User: The target is a globin from Cyanobacteriota. Its site spans several helices, the adjoining loops and the C-terminal stretch.

Target sequence: MSLPVEILQESFNKVKPYAGELGDRFYENLFTMYPEAKPLFAHTAMGKQKQMLVGSLVMTIDNLTNPEVLTSELKGLGARHVKYGALPAHYPLVGNALLATLEQYLKADWTPEVKEAWVAAYGAITAIMLDGADYPPEVLNLEGAAG

Starting minibinder, 92 residues: SLSPKTERAIQRIIDFQAGIMAPRLKGLRKSLREEEGWSEAEIEAELEFIARAQMLLSLVAFGQVNGVEISEADKERFVKIFLRKVKAKMRQ

This is the structural model for those sequences.
């Protein structure tokens, strides 16, 4: 049940030369795929948001073998996102934009094996963040929301 | 039409998000008025635009995750309910 650390770190190292633009590309993809999201950032300091996104990715990849640090940081991140109005259902949308962004930079290196590794990593990150967010059951999923 | 289960789920999401959005929009109103010098009419239009976007994104996400098709008419109905609740909470 461990994440494929070597695959994740090796593939992310190939993306690092583009770190200066990674945040730009992510938000461009997010807004193209989900145009409803764009007005939510109209009054946001986007430079800072992009830096925080990239910083969170670096922190996550650097700490894949340090679960105490990773869990603590990601739980805190999840709790903060509740205050931004994020729902659990929003997390897969963000994941899709992240995967699309990684694919653009990795190109031929975006193999099925690499994709599966990042899908698994994002799922684990999401689980930890949702645990830290402590959403009421009625917004977690249809079963809890109907409850 | 939506099942009663789905209807209740969306209404609970609306209530949750209205509670989150209202204080954020109050803060934005203050900033736009005091720091940016926007007119009250400009501010009202912008806050409504942002609130509509939040609810529409939430409905897209809900539908995708739960495999539920939400008609445009139902989306507009839920957006109107959401806007009413956000505005009520902003007055508090």
């Amino acid at each position: 049940m461990s994440l494929p650390v070597e695959i994740l770190q090796e593939s992310f190292n190939k993306v690092k030369p583009y770190a200066g633009e990674l945040g730009d590309r992510f938000y461009e993809n997010l807004f193209t795929m989900y145009p409803e999201a764009k007005p939510l950032f109209a009054h946001t300091a986007m430079g800072k948001q992009k830096q925080m996104l990239v910083g969170s990715l670096v922190m996550t990849i650097d700490n894949l073998t340090n679960p105490e640090v990773l869990t603590s940081e990601l739980k805190g991140l999840g709790a903060r996102h509740v205050k931004y109005g994020a729902l659990p259902a929003h997390y897969p949308l963000v994941g899709n934009a992240l995967l699309a962004t990684l694919e653009q930079y990795l190109k031929a290196d975006w193999t099925p094996e690499v994709k599966e590794a990042w899908v698994a990593a994002y799922g684990a990150i999401t689980a930890i963040m949702l645990d830290g967010a402590d959403y009421p059951p009625e917004v977690l999923n249809l079963e809890g929301a109907a409850g | 039409s939506l099942s009663p289960k789905t209807e209740r789920a969306i209404q609970r999401i609306i209530d949750f998000q209205a509670g989150i959005m209202a204080p954020r929009l109050k803060g934005l109103r203050k900033s736009l008025r005091e720091e940016e010098g926007w007119s009250e009419a400009e501010i009202e239009a912008e806050l409504e635009f942002i609130a509509r976007a939040q609810m529409l994104l939430s409905l897209v996400a809900f539908g995708q995750v739960n495999g539920v098709e939400i008609s445009e008419a139902d989306k507009e109905r839920f957006v109107k309910i959401f806007l009413r609740k956000v505005k009520a909470k902003m007055r508090q």

How do the two meet?

Advisor: Binder helix 1 runs from the target's C-terminal stretch past G85 and L87 toward H43, while helix 2 lies against target E36 to H43 and A89 to L93. Every structure here is computed, and every binding outcome is inferred from those structures, with nothing measured. Each design is made from the best one so far, called the template, and compared with it. Substitutions are always in the binder.

User: What happens with L28→M and A61→F? L28 rests on target H43, and A61 sits against target A89, H90 and L93.

Advisor: The pair is predicted to diminish binding sharply. No reliable bound arrangement emerges, so new contacts are unknown. Phenylalanine may be too bulky for alanine's place, though its effect cannot be separated from methionine's.

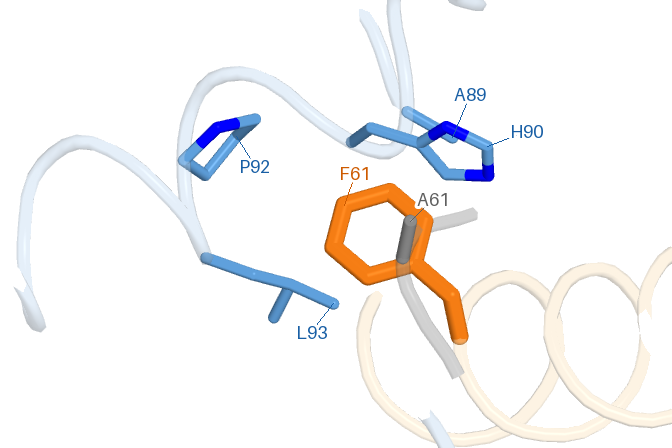
Binder A61→F beside target A89, H90 and L93, with the old side chain gray, the new one orange and target residues blue. Here and below, any dashes link polar atoms that lie close in one sampled model; a bond that most other predictions lack is treated as absent in the text.

User: How about R24→K with L56→F? R24 lies against target Y84 and hydrogen-bonds to its backbone, while L56 contacts target E36.

Advisor: Predicted affinity is much lower, and the binder's placement is uncertain. The shorter lysine may miss arginine's hydrogen bond, or the aromatic ring may fit poorly beside target E36.

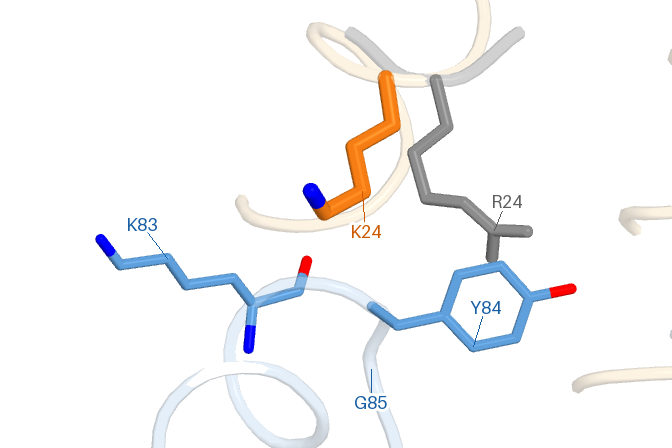
Binder R24→K beside target K83, Y84 and G85.

User: And Q17→I with Q54→H? Both glutamines hydrogen-bond to the backbone of target G85, with Q17 also touching target L87 and Q54 target L40.

Advisor: The modelled interface deteriorates greatly, leaving no trustworthy complex. Isoleucine's side chain cannot hydrogen-bond, which could matter at this loop, but histidine may contribute too.

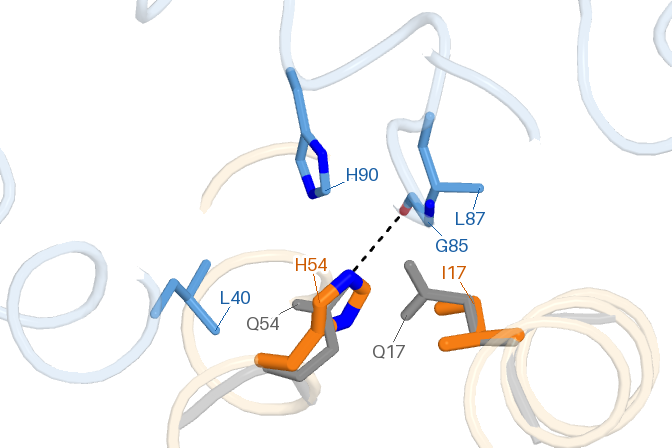
Binder Q17→I and Q54→H near target L40, G85 and L87.

User: What about Q54→M with A61→W? These helix 2 positions face target L40 and G85, and target A89, H90 and L93, respectively.

Advisor: This design is predicted to be very harmful to binding. It has no dependable placement, possibly because tryptophan crowds the target helix. The starting design remains the template.

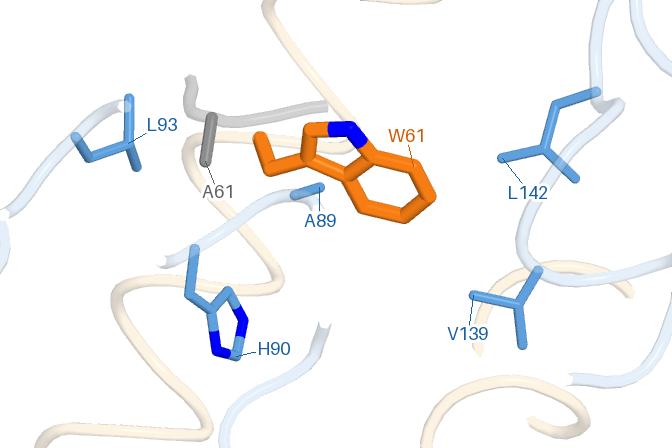
Binder A61→W near target A89, H90 and L93.

User: Suppose Q54→M, again facing target L40 and G85, comes with T6→V, where helix 1 only grazes target L142?

Advisor: The modelled interface improves, and this becomes the template. M54 contacts L40 and G85 without the hydrogen bond, and V6 still only grazes L142. Elsewhere, binder K5 gains a salt bridge to target E143, and binder I20 reaches target K83. Methionine plausibly suits the nonpolar L40, although valine may share the credit. The result also points to tryptophan as the previous design's problem.

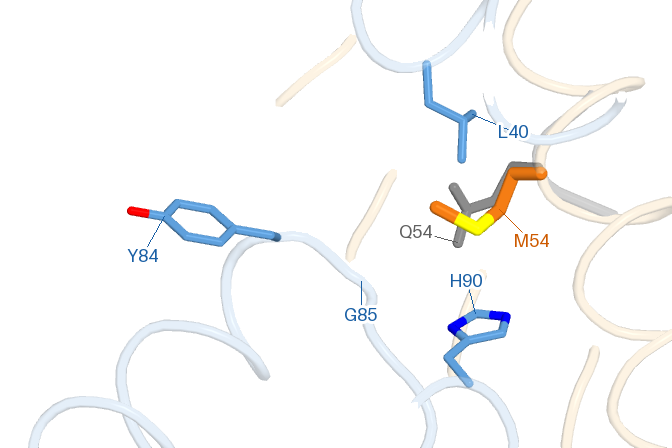
Binder Q54→M near target L40, Y84 and G85.

User: What do F16→Y and M54→R do? F16 nestles among target L87, Y135, P136 and V139, and M54 meets target L40 and G85.

Advisor: They are predicted to diminish binding greatly, with no convincing complex. Both add polarity against largely nonpolar surfaces, where burying a hydroxyl or a charge may be costly.

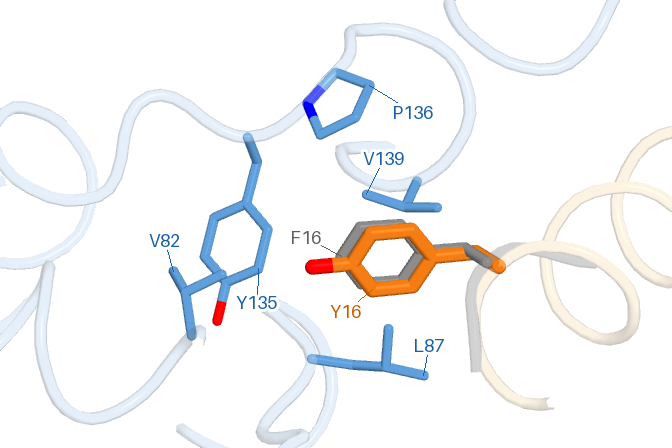
Binder F16→Y among target L87, Y135, P136 and V139.

User: And L32→F with E46→F? Both old residues touch target H43, and E46 hydrogen-bonds to it.

Advisor: Predicted affinity is far lower, and the binder cannot be placed reliably. Phenylalanine cannot supply glutamate's hydrogen bond, and the added rings may crowd the histidine.

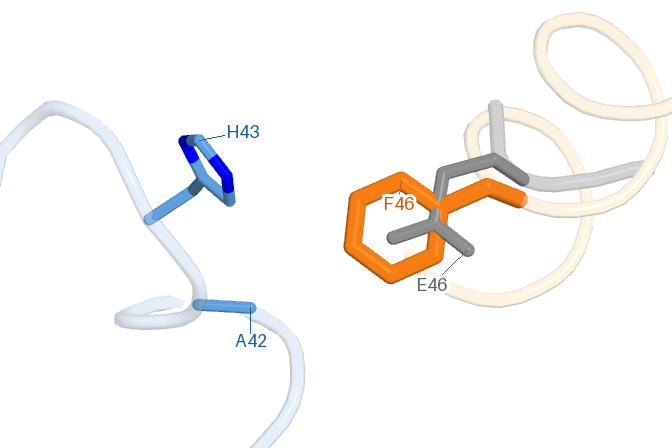
Binder E46→F beside target A42 and H43.

User: How do S58→D and V60→L fare? On helix 2, S58 hydrogen-bonds to target H90 and V60 contacts target E36.

Advisor: They are predicted to boost binding, and both enter the template. D58 keeps the H90 bond and adds contact with target L87, while L60 rests on target Y34. On binder helix 1, Q17 settles against target G85, I20 leaves it, and I13 and Q17 lose L87. A carboxylate may be a better partner for histidine, and leucine's reach may suit the tyrosine ring, but neither effect is isolated.

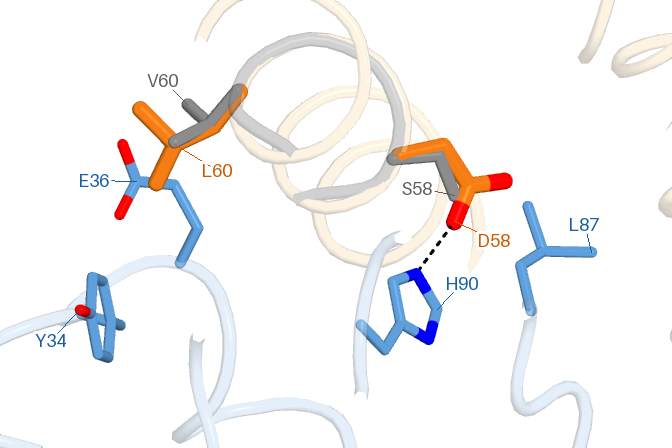
Binder S58→D and V60→L near target Y34, E36, L87 and H90.

User: What about L57→V and A61→E? L57 touches target E36, A37 and H90, near A61's seat on target A89, H90 and L93.

Advisor: The modelled interface deteriorates severely, and no arrangement is credible. Valine may leave a gap, while glutamate brings bulk and charge into an apparently tight space.

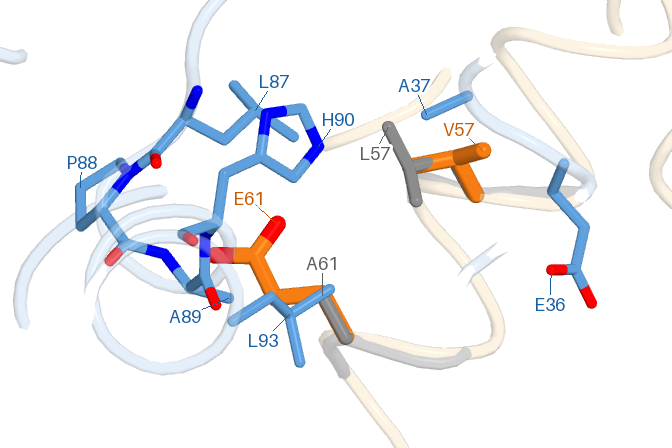
Binder L57→V and A61→E, overlaid on the template's pose, near target E36, A37, A89, H90 and L93.

User: And R24→I with D58→T? R24 lies on target Y84, while D58 touches target L87 and hydrogen-bonds to target H90.

Advisor: Predicted affinity is lower, so the template stands. Both new residues keep those contacts. Binder I13, Q17 and L57 gain target V139, L87 and L93, respectively, while Q17 loses its packing against target G85 and binder I20 loses target K83. The contacts do not clearly explain the decline.

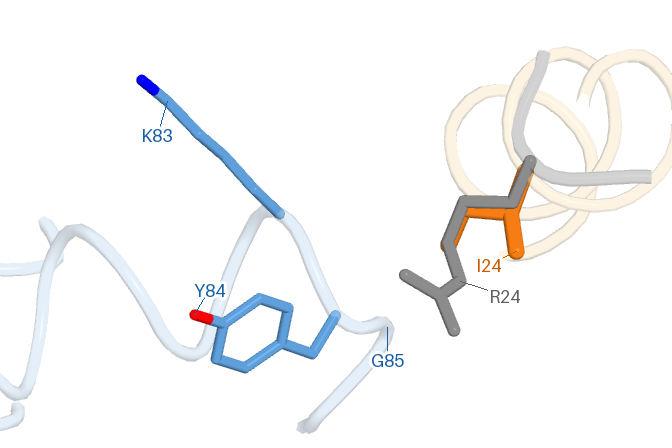
Binder R24→I beside target K83, Y84 and G85.

User: What if D58→T, at target L87 and H90, is paired with L28→P, at target H43?

Advisor: That is predicted to be very harmful, with no reliable complex. Threonine was compatible with a bound arrangement in the previous design, so suspicion falls on proline, which can disrupt helix 1.

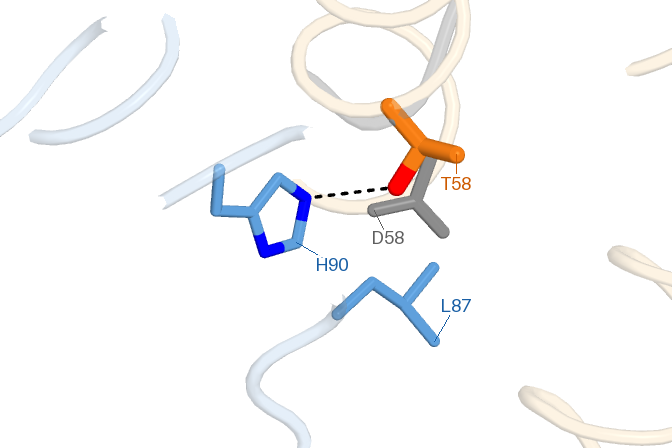
Binder D58→T beside target L87 and H90.

User: How about Q17→I and L56→Y? Q17 touches target G85 and bonds to its backbone, and L56 contacts target E36.

Advisor: They are predicted to diminish binding steeply, leaving the placement unresolved. Both designs containing I17 fare badly, suggesting that the backbone bond matters, though each carries another substitution.

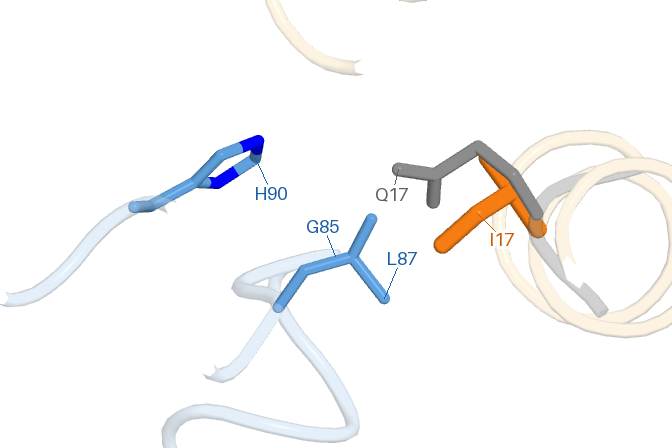
Binder Q17→I near target G85, L87 and H90.

User: What follows from E46→S and Q64→W? E46 touches and hydrogen-bonds to target H43, whereas Q64 only brushes target Y34 and L93.

Advisor: The modelled interface deteriorates markedly. W64 rests on L93, but S46 scarcely reaches H43, and binder L56 loses target E36. Serine is probably too short to hold the histidine, although tryptophan could also disturb the fit.

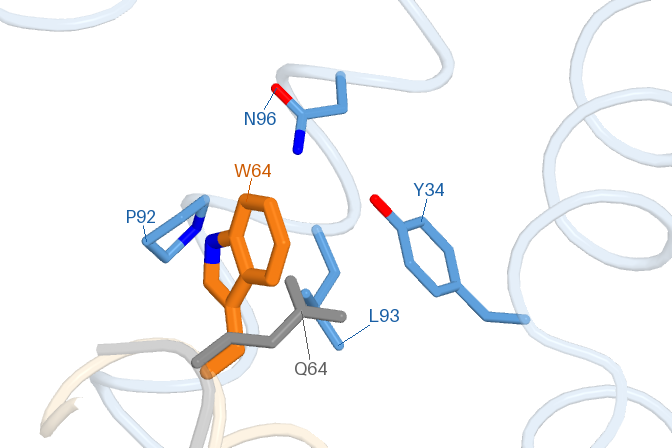
Binder Q64→W near target Y34, P92 and L93.

User: And A53→H with N66→K? On helix 2, A53 meets target P39 and N66 meets target L142.

Advisor: Predicted affinity is much lower. H53 still touches P39, but K66 only skims target L142 and E143. Binder I20 loses target K83, and binder M54 loses target G85. The larger side chains may shift the binder, with neither clearly responsible.

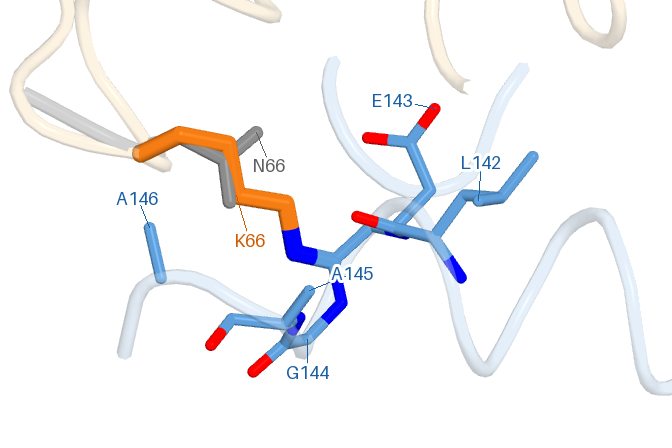
Binder N66→K near target L142, E143 and A146.

User: What about I50→W and A53→V? I50 lightly brushes target P39, L40 and H43, and A53 sits on P39.

Advisor: The pair is predicted to be highly harmful, and no dependable complex appears. Extra bulk may hold helix 2 away from the target, and valine also favors helices less than alanine does.

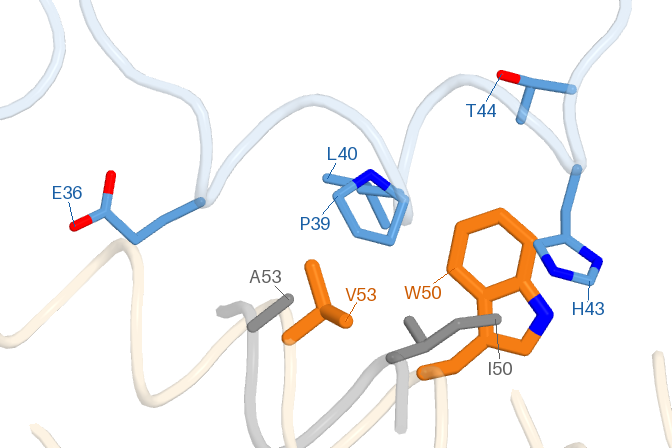
Binder I50→W and A53→V near target P39, L40 and H43.

User: How do K5→R and F49→R fare? In this template K5 only grazes target E143, and F49 lies on target P39.

Advisor: Predicted affinity is higher, and both join the template. R5 lies against target L142 and A146, R49 just brushes target P39 and A42, and binder A53 gains target L40. Arginine's reach may help at position 5, while position 49 may be exposed enough to accept a charge. Their separate contributions are unknown.

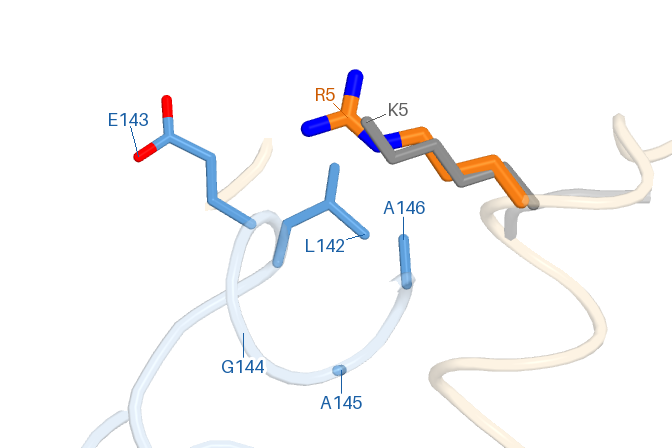
Binder K5→R near target L142, E143 and A146.

User: And R5→N with F16→S? R5 contacts target L142 and A146, and F16 contacts target L87, Y135, P136 and V139.

Advisor: These are predicted to diminish binding greatly. N5 hardly reaches L142, and S16 only grazes V139. Binder Q17 regains L87, but binder M54 loses target G85. Both short polar residues probably give up useful nonpolar packing.

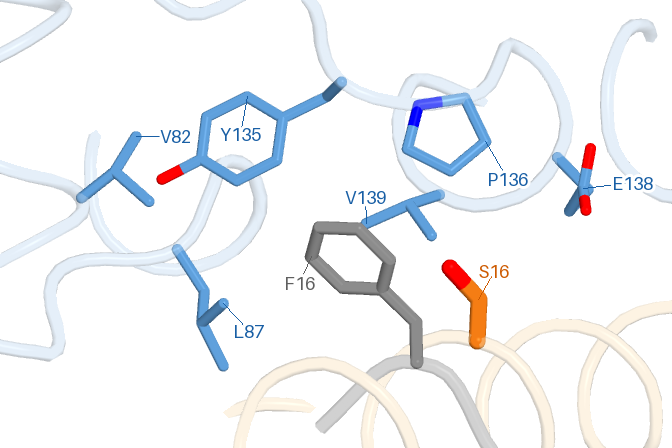
Binder F16→S among target L87, Y135, P136 and V139.

User: What about L56→Y and A61→Y? L56 touches target E36, and A61 touches target A89, H90 and L93.

Advisor: The modelled interface deteriorates sharply. Y56 finds no lasting contact, and Y61 meets target P88, A89 and P92, leaving H90 and L93. Binder R49 and L57 gain target P39 and L93, respectively, while binder R12, I20 and L57 lose packing against target A145, K83 and E36. Tyrosine seems not to fit alanine's space, consistent with the other larger residues tried there.

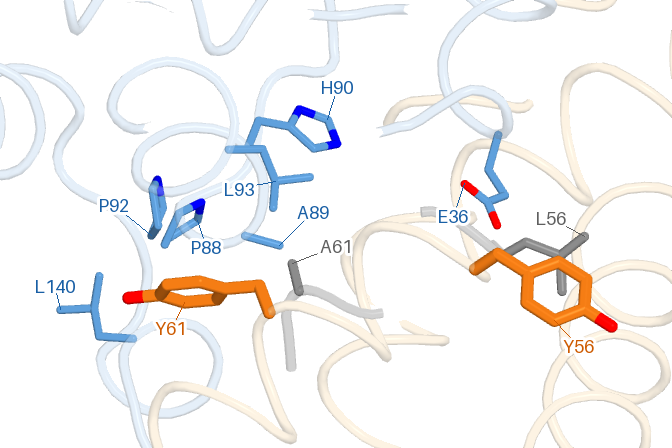
Binder L56→Y and A61→Y near target E36, P88, A89 and P92.

User: And R12→Q with F16→M? R12 touches target E138 and A145, bonding to the latter's backbone, while F16 sits among target L87, Y135, P136 and V139.

Advisor: Predicted affinity is lower, so neither is kept. Q12 retains only E138, and M16 loses L87 but keeps the rest. Binder I20 gains target V82 and G85, while binder A53, M54 and L56 lose target L40, G85 and E36, respectively. The missing hydrogen bond and less complete filling of the nonpolar patch are plausible causes.

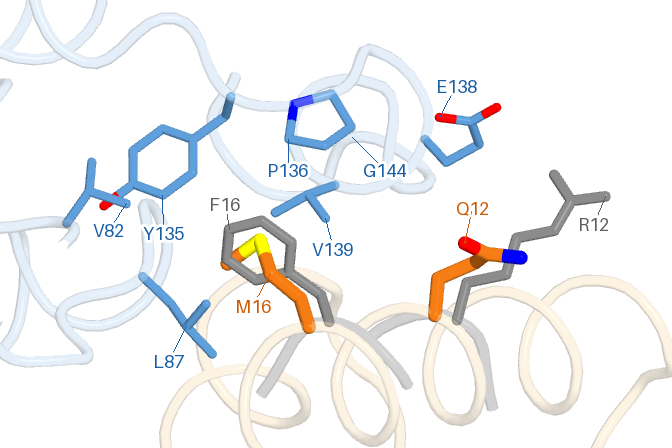
Binder R12→Q and F16→M near target L87, Y135, P136, E138 and V139.

User: Which design is best overall?

Advisor: It is the template carrying K5→R, T6→V, F49→R, Q54→M, S58→D and V60→L, whose predicted affinity is far higher than the starting design's.

Final sequence: SLSPRVERAIQRIIDFQAGIMAPRLKGLRKSLREEEGWSEAEIEAELERIARAMMLLDLLAFGQVNGVEISEADKERFVKIFLRKVKAKMRQ

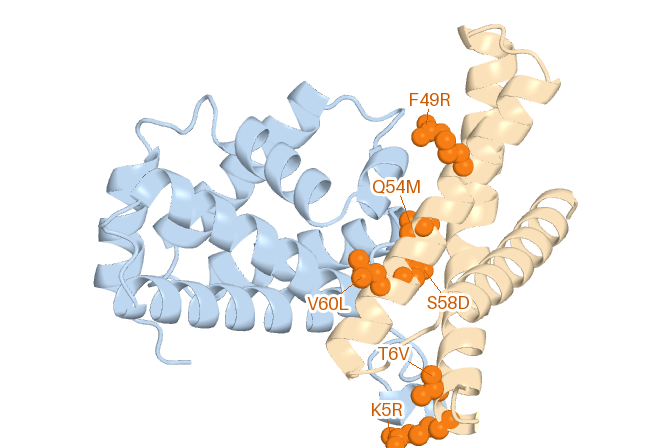
The whole final complex, with the target pale blue, the binder pale orange and side chains that differ from the start as orange spheres.

User: What does this target want from a binder?

Advisor: The substitutions come in pairs, so preferences at single positions are inferences. On binder helix 1, the predictions favor phenylalanine at 16 against target L87, Y135, P136 and V139. They also favor side chains that can hydrogen-bond to the target's backbone: R12 to target A145, Q17 to target G85 and R24 to target Y84. A long arginine at 5 suits target L142 and A146.

On helix 2, they favor nonpolar M54, L57 and L60 against target L40, A37 and Y34, respectively, with a hydrogen-bond acceptor such as D58 facing target H90. Binder E46 supplies a polar partner for target H43, which binder L28, L32 and W38 surround. Alanine appears to suit positions 53 and 61, where the helices seem to approach closely.

The predictions argue against enlarging those alanines, putting proline into helix 1, adding polarity at 16 or charge at 54, and removing the hydrogen-bonding reach of positions 12, 17, 24 and 46.